An arginine on one strand of the small ribosomal subunit protein bS6, from Chloroflexota, sits where both chains of an antibody Fv meet this target. Around it lie nonpolar strand residues and a loop carrying a tyrosine, a proline and more positive charge.

Target sequence: MRSYELVFILQPELDDTAVEGLVEKVKGWITEAGGTVSKIDRWGKRRLAYPINKRREGQYILFDMNMPPAFSNELERNLRFQEQVMRFLIVNRD

Starting design: VH: QVQLVQSGAEVKKPGASVKVSCKAFGYTLTSPVAHWVRQAPGQGLEWVGWIDLDDGETNYAQKFQGRVTMTRDTSISTAYMELSRLRSDDTAVYYCARPINVNVGRLIWGQGTMVTVSS VL: DIQMTQSPSSVSASVGDRVTIACRASESVIYLLNWYQQRPGKAPQLLIYAASRLESGVPSRFSGSGSGTDFTLTINSLQPEDFATYYCQQDVSSPLTFGGGTKLEIK

In silico complex, binder last:
């Protein structure tokens, strides 16, 4: 287990129910891999540095988490398949 | 390997305009965005604006509103920046910079175009 | 706009020294912070992205740390080619903003 931070940016047009559904889905992937999500920050809708998929805004979600290092590639693949996720980045805190 | 190649150095008089080009070579970048950043001699980096090469949408720094125009020609993978009503304090190296992909925001930079404004 | 403040503005050091450069953001940039090296007459080159990840081909003597508003770039065991100007840059929101730069000079 290693400590990670994940930022992922969702489409700005998602309502609160859709946002929470996706947050729980991503959390579920981590917990099913034996990890834990210790903190979830919802920064809300913010203006992007430049447009992504023609949107100038996005909804920022930040996870503090622990997971097996071997799972990090699979988590990235899963996030890449999510249409509603415009950008994501995983960094090791250790 | 992706490279950004910019047009050559320019010498202009005050009041003139300059148009700088930036052409991408190599594999296709996943982001259609091109940034323009300038650096006056001995000074730091100053963001001028961005253009989305797919639809031509732009966003300019407040300082340059009304004097800068960014355009593109998608058929040749080229971005342009034109600065009008040049002043001596517009003397700078002008860089284009483009994200390699949208996830990490890493920029690759052109070689820079020196624009000198003098009487 | 997010203001980026670097310190020091210049530093003199010798080959083999350890140098630390600080960057502070006026509001949180999470870890969406990049470090660039610029040699005289050249374009900036990416060293570190996402606060701590080394760009491909960058020597391991470079490291970055921090999150939120406070970030550092550390160079262990300086080499002659490391004497350059270093910039931080936030990638959270428009406009892109850069630190004022830190010039690293040979003592």
């Amino acid at each position: 287990m290693r400590s990670y931070e994940l930022v992922f940016i969702l489409q700005p047009e998602l309502d609160d129910t859709a946002v929470e559904g996706l947050v729980e889905k991503v959390k579920g992937w981590i917990t099913e891999a034996g990890g834990t999500v210790s903190k979830i920050d919802r920064w809300g809708k913010r203006r992007l540095a430049y447009p992504i998929n023609k949107r100038r805004e996005g909804q920022y979600i930040l996870f503090d988490m622990n997971m097996p290092p071997a799972f990090s590639n699979e988590l990235e693949r899963n996030l890449r398949f999510q249409e509603q996720v415009m950008r994501f980045l995983i960094v090791n805190r250790d | 390997q992706v490279q950004l190649v910019q047009s050559g150095a320019e010498v202009k008089k005050p009041g003139a305009s300059v148009k700088v080009s930036c052409k991408a070579f190599g594999y296709t970048l996943t982001s259609p965005v091109a940034h323009w950043v300038r650096q006056a001699p001995g000074q730091g980096l100053e963001w001028v604006g961005w253009i989305d090469l797919d639809d031509g949408e732009t966003n300019y720094a407040q300082k340059f509103q009304g004097r800068v125009t960014m355009t593109r020609d998608t058929s040749i993978s080229t971005a342009y920046m034109e600065l009008s009503r040049l002043r001596s304090d517009d003397t700078a190296v002008y860089y284009c910079a483009r994200p390699i992909n949208v996830n990490v925001g890493r920029l690759i930079w052109g070689q820079g175009t020196m624009v000198t404004v003098s009487s | 706009d997010i203001q980026m403040t670097q310190s020091p503005s210049s530093v003199s050091a010798s080959v083999g020294d350890r140098v630390t450069i600080a960057c502070r953001a006026s509001e949180s940039v999470i870890y969406l912070l990049n470090w660039y090296q610029q040699r005289p007459g050249k374009a900036p080159q990416l060293l570190i992205y996402a606060a701590s990840r080394l760009e491909s081909g960058v020597p391991s003597r470079f490291s970055g740390s921090g999150s939120g508003t406070d970030f550092t770039l550390t160079i262990n065991s300086l080499q002659p080619e490391d004497f350059a100007t270093y910039y931080c840059q936030q990638d959270v929101s428009s406009p892109l903003t850069f630190g004022g730069g830190t010039k690293l000079e040979i003592k």

Residues are numbered sequentially along each chain, and the antibody's are marked heavy or light. The arginine is target Arg87. All structures and outcomes here come from a structural model, so they are plausible predictions that no experiment has checked.

## Variant 1

What happens when light Ser52Arg in CDR-L2 is combined with light Asp91His in CDR-L3?

Result: The predicted effect is positive, and both mutations enter the working design. Light Ser52 has no steady partner, whereas the longer arginine forms a salt bridge with target Glu5 and hydrogen-bonds to the backbone of target Asn92. Light His91 trades the aspartate's salt bridge to target Arg87 for a hydrogen bond, keeping the backbone bond. Nearby, light Ala50 and Arg53 lose contacts. The new arginine may outweigh these losses, but neither mutation is tested alone.

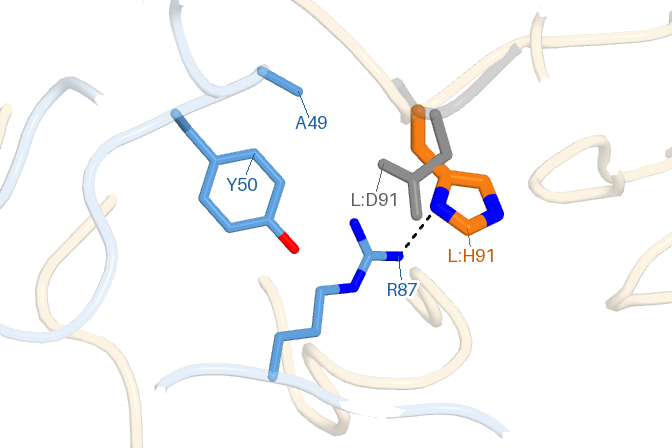
Light Asp91His with target Ala49, Tyr50 and Arg87, showing the old side chain in gray, the new one in orange and target residues in blue. Dashes in these pictures mark polar contacts in a single prediction; only those that persist from model to model count as bonds in the text.

## Variant 2

How does the design fare with heavy Asn103Tyr in CDR-H3 and light Ser93Ile in CDR-L3?

Result: This variant is inferior by the score. Heavy Tyr103 lies against target Arg87 and Phe88 but gives up the asparagine's hydrogen bond to the Phe88 backbone. Light position 93 only grazes the target with either side chain. Added packing may be a poor substitute for that bond, though the isoleucine could also contribute.

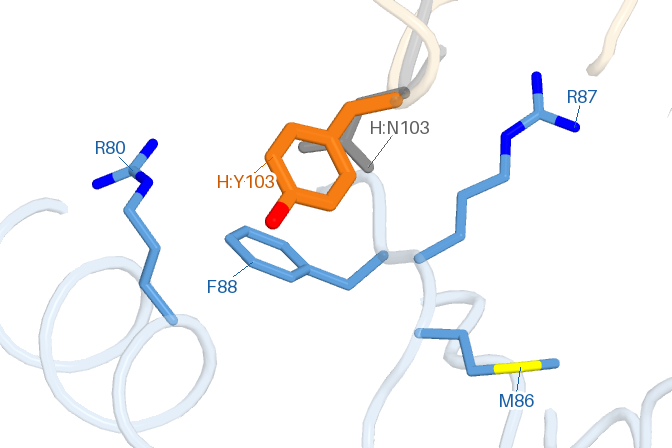
Heavy Asn103Tyr with target Arg80, Met86, Arg87 and Phe88.

## Variant 3

What follows from heavy Gly105Val in CDR-H3 together with light Ser94Pro in CDR-L3?

Result: By the model, binding is far less likely. No reliable pose emerges, so only the old contacts offer clues. Light Ser94 uses its backbone to hydrogen-bond with target Arg47 and Leu48, and proline lacks a backbone NH. Heavy Gly105 lies near target Tyr50 and Arg87, where valine might not fit. Either change could disturb its loop.

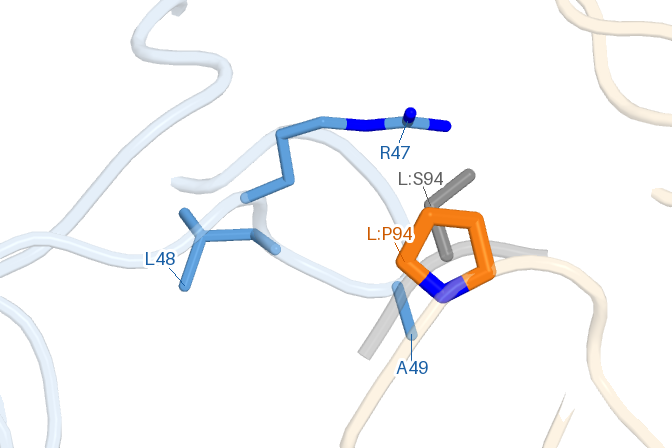
Light Ser94Pro with target Arg47, Leu48 and Ala49.

## Variant 4

What comes of shortening two side chains, with heavy Glu57Asp in CDR-H2 and light Tyr31Val in CDR-L1?

Result: The pair is superior by the score and joins the working design. Heavy Asp57 keeps the salt bridge to target Arg56 without the glutamate's packing. Light Val31 retains contact with target Val91 but loses the tyrosine's packing on target Glu5, Val7 and Leu89 and its bonds to their backbones. Elsewhere, heavy Val102 gains a backbone hydrogen bond to target Tyr50, and light Asp1 a salt bridge to target Arg47. The local losses do not explain the gain, which may reflect a different seating of the antibody.

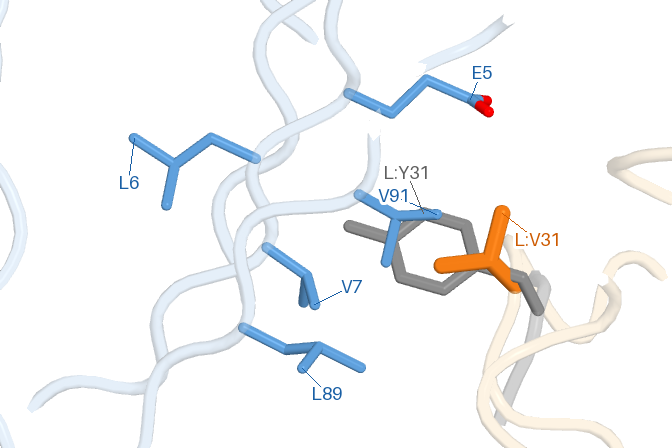
Light Tyr31Val with target Glu5, Val7, Leu89 and Val91.

## Variant 5

Do heavy Trp50Asp in CDR-H2 and light Ala50Val in CDR-L2 help or hurt?

Result: The predicted effect is strongly negative. Heavy Trp50 covers target Tyr50, Pro51 and Arg56, while aspartate offers only a salt bridge to Arg56. Heavy Val33 and Val102 also lose contacts with target Tyr50. Light Val50 gains packing against target Leu89, but removing the broad aromatic ring probably costs much more.

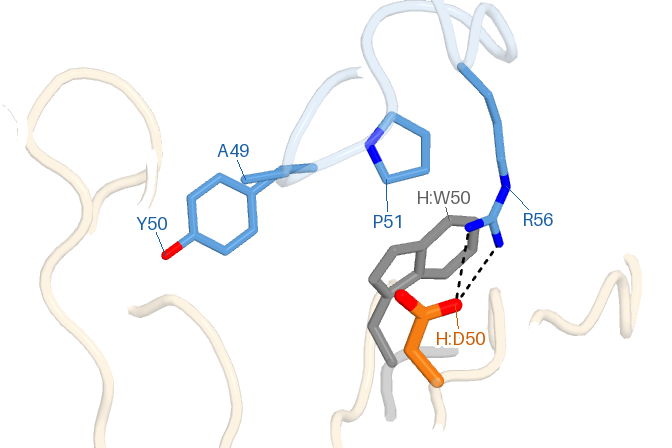
Heavy Trp50Asp with target Ala49, Tyr50, Pro51 and Arg56.

## Variant 6

What does light Leu96Trp in CDR-L3 do on its own?

Result: The score places it far below the working design. Leucine skims target Ala49, and tryptophan adds only a faint touch on target Tyr50. Meanwhile, light His91 loses its backbone bond to target Arg87, and light Ser93 its bond to the backbone of target Arg47. The bulky ring seems to displace its own loop.

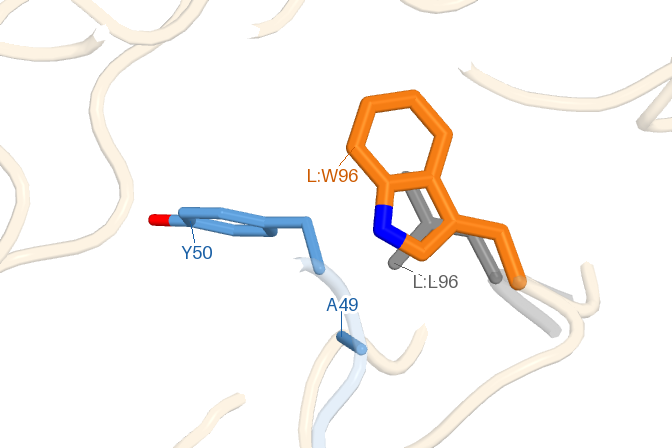
Light Leu96Trp with target Ala49 and Tyr50.

## Variant 7

How do heavy Val33Ile in CDR-H1 and light Arg52Gln in CDR-L2 affect the design?

Result: The variant is less likely to bind, by the model. Heavy Ile33 meets target Tyr50 and Pro51 as valine does. Light Gln52 keeps the bond to target Asn92 and rests against target Val91, but being neutral it loses the salt bridge to target Glu5. This suggests that the charge matters, although the mutations are not separated and bonds to target Arg47 and Tyr50 also disappear.

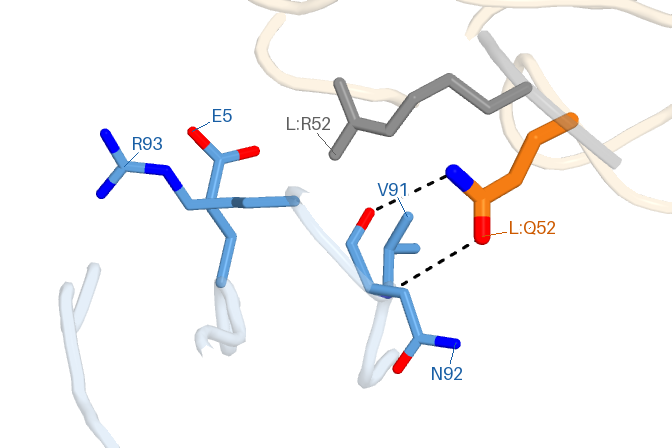
Light Arg52Gln with target Glu5, Val91, Asn92 and Arg93.

## Variant 8

What is the effect of light Pro95Val in CDR-L3?

Result: It is far inferior by the score. Proline only brushes target Arg47, and valine only brushes target Ala49. Other contacts rearrange: some appear, while light Val92 leaves target Trp43 and light Asp1 loses its salt bridge to target Arg47. Proline's rigid ring probably serves to hold the loop in shape.

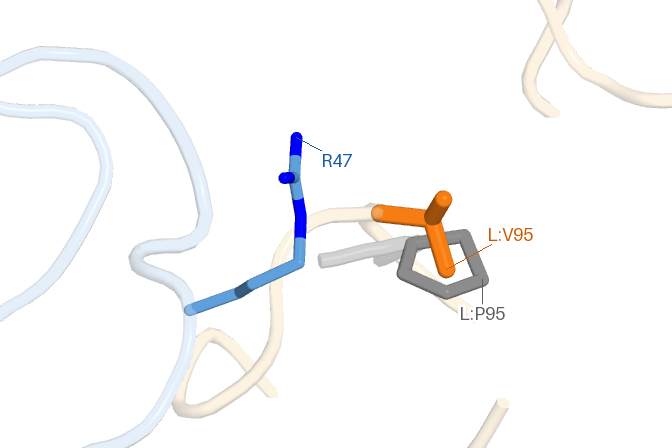
Light Pro95Val with target Arg47.

## Variant 9

What if CDR-H2 takes both heavy Asp52Arg and heavy Thr58Ser?

Result: Their predicted effect is negative. Heavy Arg52 keeps contact with target Pro51 and adds target Lys54, while heavy Ser58 preserves the backbone bond to target Arg56. No lost contact accounts for the decline, but placing a positive charge beside a lysine is a plausible cost.

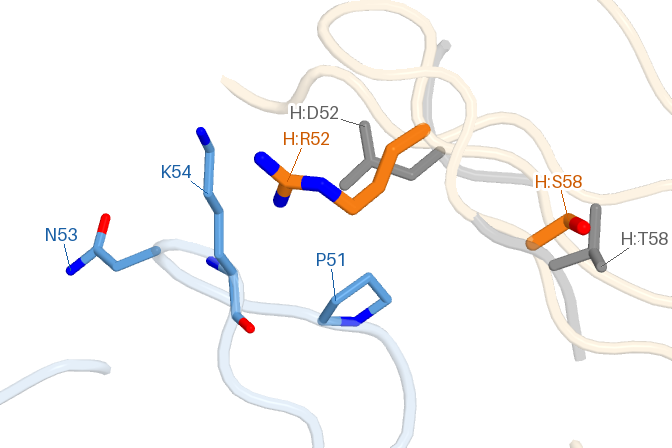
Heavy Asp52Arg and Thr58Ser with target Pro51, Asn53 and Lys54.

## Variant 10

How does the extra methyl group of light Ser28Thr in CDR-L1 play out?

Result: Binding becomes less likely, by the model. Both side chains rest on target Trp43, so the local contact explains little. The bond from light Ser93 to the backbone of target Arg47 is lost, perhaps through a shift in the neighboring loop.

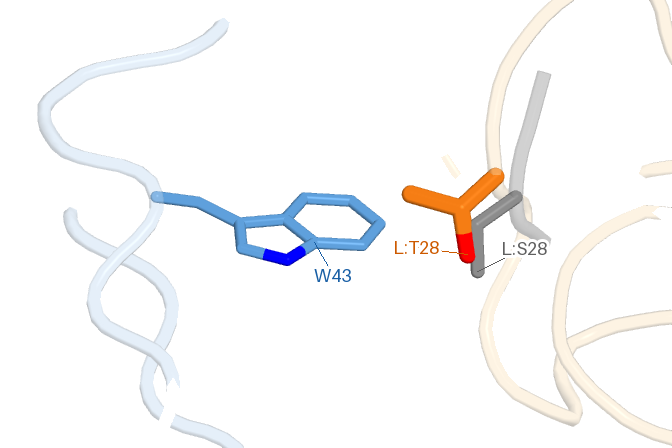
Light Ser28Thr with target Trp43.

## Variant 11

What does an aromatic ring bring to CDR-L3 in light Ser93Tyr?

Result: By the score, the variant is inferior. Tyrosine lies against target Arg47 and Leu48 in place of serine's hydrogen bond to the Arg47 backbone. Its neighbors, light Val92 and Ser94, lose their packing on target Trp43 and Ala49, respectively. A small polar side chain appears better suited here.

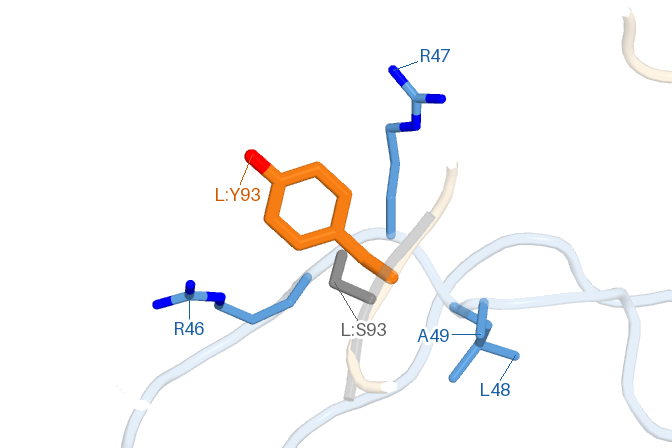
Light Ser93Tyr with target Arg46, Arg47, Leu48 and Ala49.

## Variant 12

Where do heavy Val33Lys in CDR-H1 and light Pro95Gln in CDR-L3 leave the design?

Result: The predicted effect is large and negative. The model cannot place this antibody with confidence, so its new contacts are unknown. Lysine puts a charge where heavy Val33 meets the rings of target Tyr50 and Pro51, and glutamine removes the proline whose replacement is costly in variant 8. Either could be responsible.

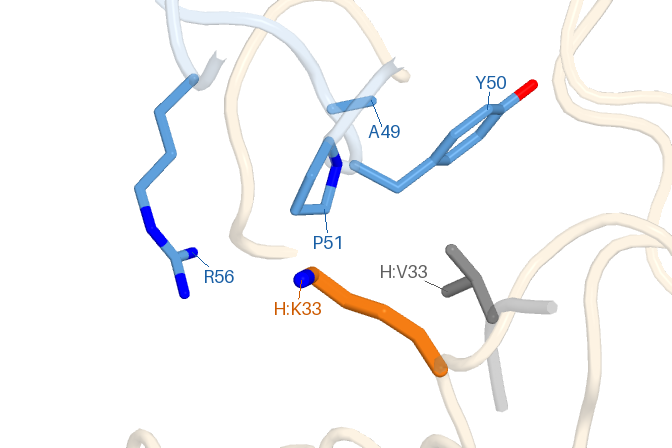
Heavy Val33Lys with target Ala49, Tyr50, Pro51 and Arg56.

## Variant 13

How does the charge reversal heavy Asp55Arg in CDR-H2 fare?

Result: It is inferior to the working design by the score. Aspartate makes only glancing contact with target Lys54, while arginine packs against it. The closer contact brings like charges together, which probably explains the decline and echoes variant 9.

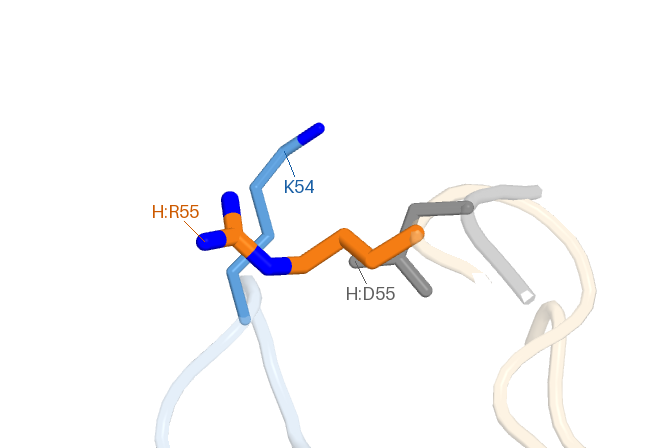
Heavy Asp55Arg with target Lys54.

## Variant 14

What happens when heavy Val104Thr swaps a methyl for a hydroxyl in CDR-H3?

Result: The variant is far more likely to bind, by the model, and becomes the working design. Valine packs against target Leu89, whereas threonine only grazes it and target Arg87. Heavy Val102 also loses packing on target Tyr50. These contacts do not explain the large gain. A polar group of similar size may better suit the loop's shape or its exposure to water.

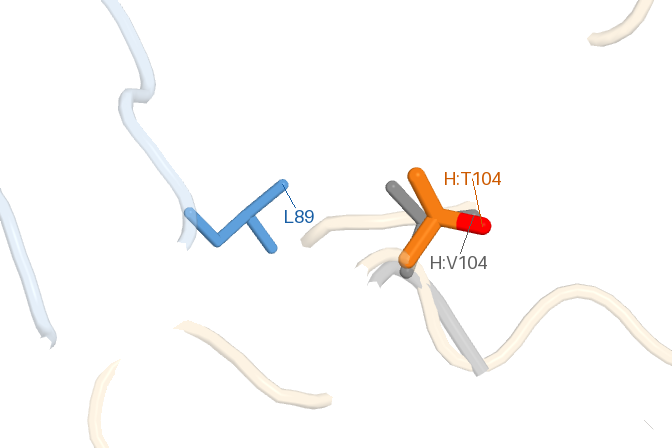
Heavy Val104Thr with target Leu89.

## Variant 15

What do two added acids do, heavy Asn59Asp in CDR-H2 and light Leu32Glu in CDR-L1?

Result: Together they have a negative predicted effect. Heavy Asp59 forms a salt bridge with target Arg47, where asparagine only skims target Arg56. Light Glu32 replaces leucine's packing on target Arg87 with another salt bridge. However, heavy Val102 loses its bond to target Tyr50, and heavy Asn103 its packing on target Phe88. The new charge pairs may not repay these losses and the cost of stripping water from the acids.

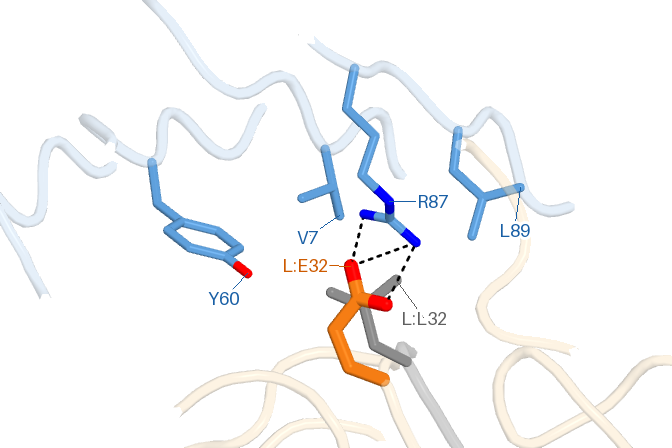
Light Leu32Glu with target Val7, Tyr60, Arg87 and Leu89.

## Variant 16

How does the design respond to light Leu32Pro in CDR-L1 with light Ser93Gly in CDR-L3?

Result: The pair is far inferior by the score. Proline keeps little of leucine's contact with target Arg87, and glycine has no hydroxyl to bond with the backbone of target Arg47. Light Ser94 also loses its backbone bond to that arginine. Stiffening one loop and loosening the other may compound the damage.

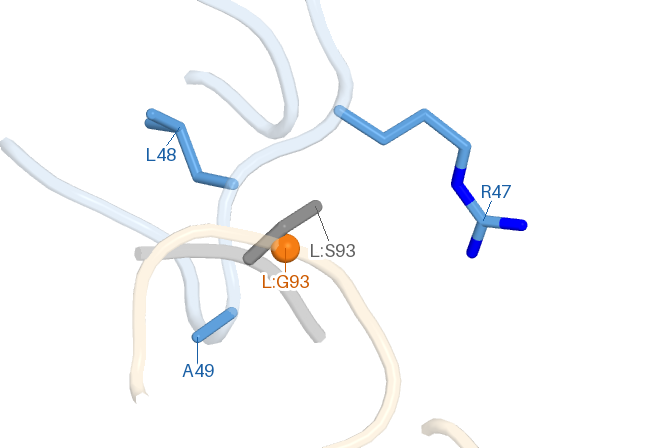
Light Ser93Gly with target Arg47, Leu48 and Ala49.

## What the predictions favor

The best design is variant 14, which is far superior to the start by the score and has a confidently predicted interface. It carries heavy Glu57Asp and Val104Thr with light Tyr31Val, Ser52Arg and Asp91His.

Final design: VH: QVQLVQSGAEVKKPGASVKVSCKAFGYTLTSPVAHWVRQAPGQGLEWVGWIDLDDGDTNYAQKFQGRVTMTRDTSISTAYMELSRLRSDDTAVYYCARPINVNTGRLIWGQGTMVTVSS VL: DIQMTQSPSSVSASVGDRVTIACRASESVIVLLNWYQQRPGKAPQLLIYAARRLESGVPSRFSGSGSGTDFTLTINSLQPEDFATYYCQQHVSSPLTFGGGTKLEIK

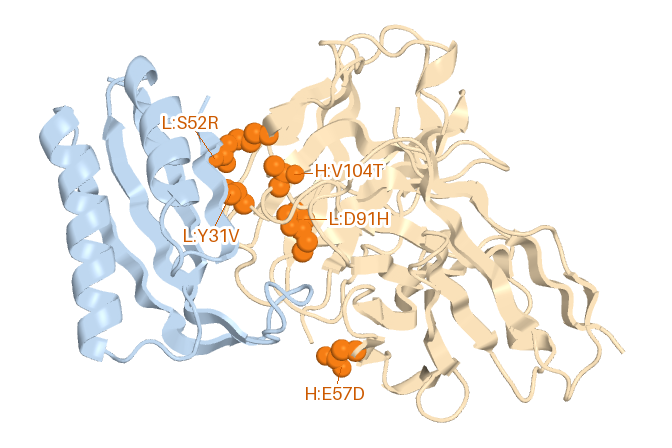
The final complex, with the target in pale blue, the antibody in pale orange and side chains that differ from the start as orange spheres.

Around target Arg87, the predictions favor nonpolar packing from light Leu32 and hydrogen bonds from light His91 and the CDR-H3 backbone, with heavy Asn103 bonding to the backbone of target Phe88. Threonine is strongly preferred to valine at heavy 104, the only gain traced to a single mutation.

On the target loop, they favor aromatic heavy Trp50 and small nonpolar heavy Val33 against target Tyr50 and Pro51, with CDR-H2 acids near target Lys54 and Arg56. Along the strands, the favored design sets light Ile30 and Val31 on nonpolar surface and a positive light Arg52 opposite target Glu5. In CDR-L3, small polar light Ser93 and Ser94 bond to target Arg47 and Leu48, probably supported by light Pro95.

The predictions argue against arginine near target Lys54, extra bulk at light 28, 93 or 96, and replacing light Pro95. They also caution against trading established packing for a new salt bridge, even on so positively charged a site.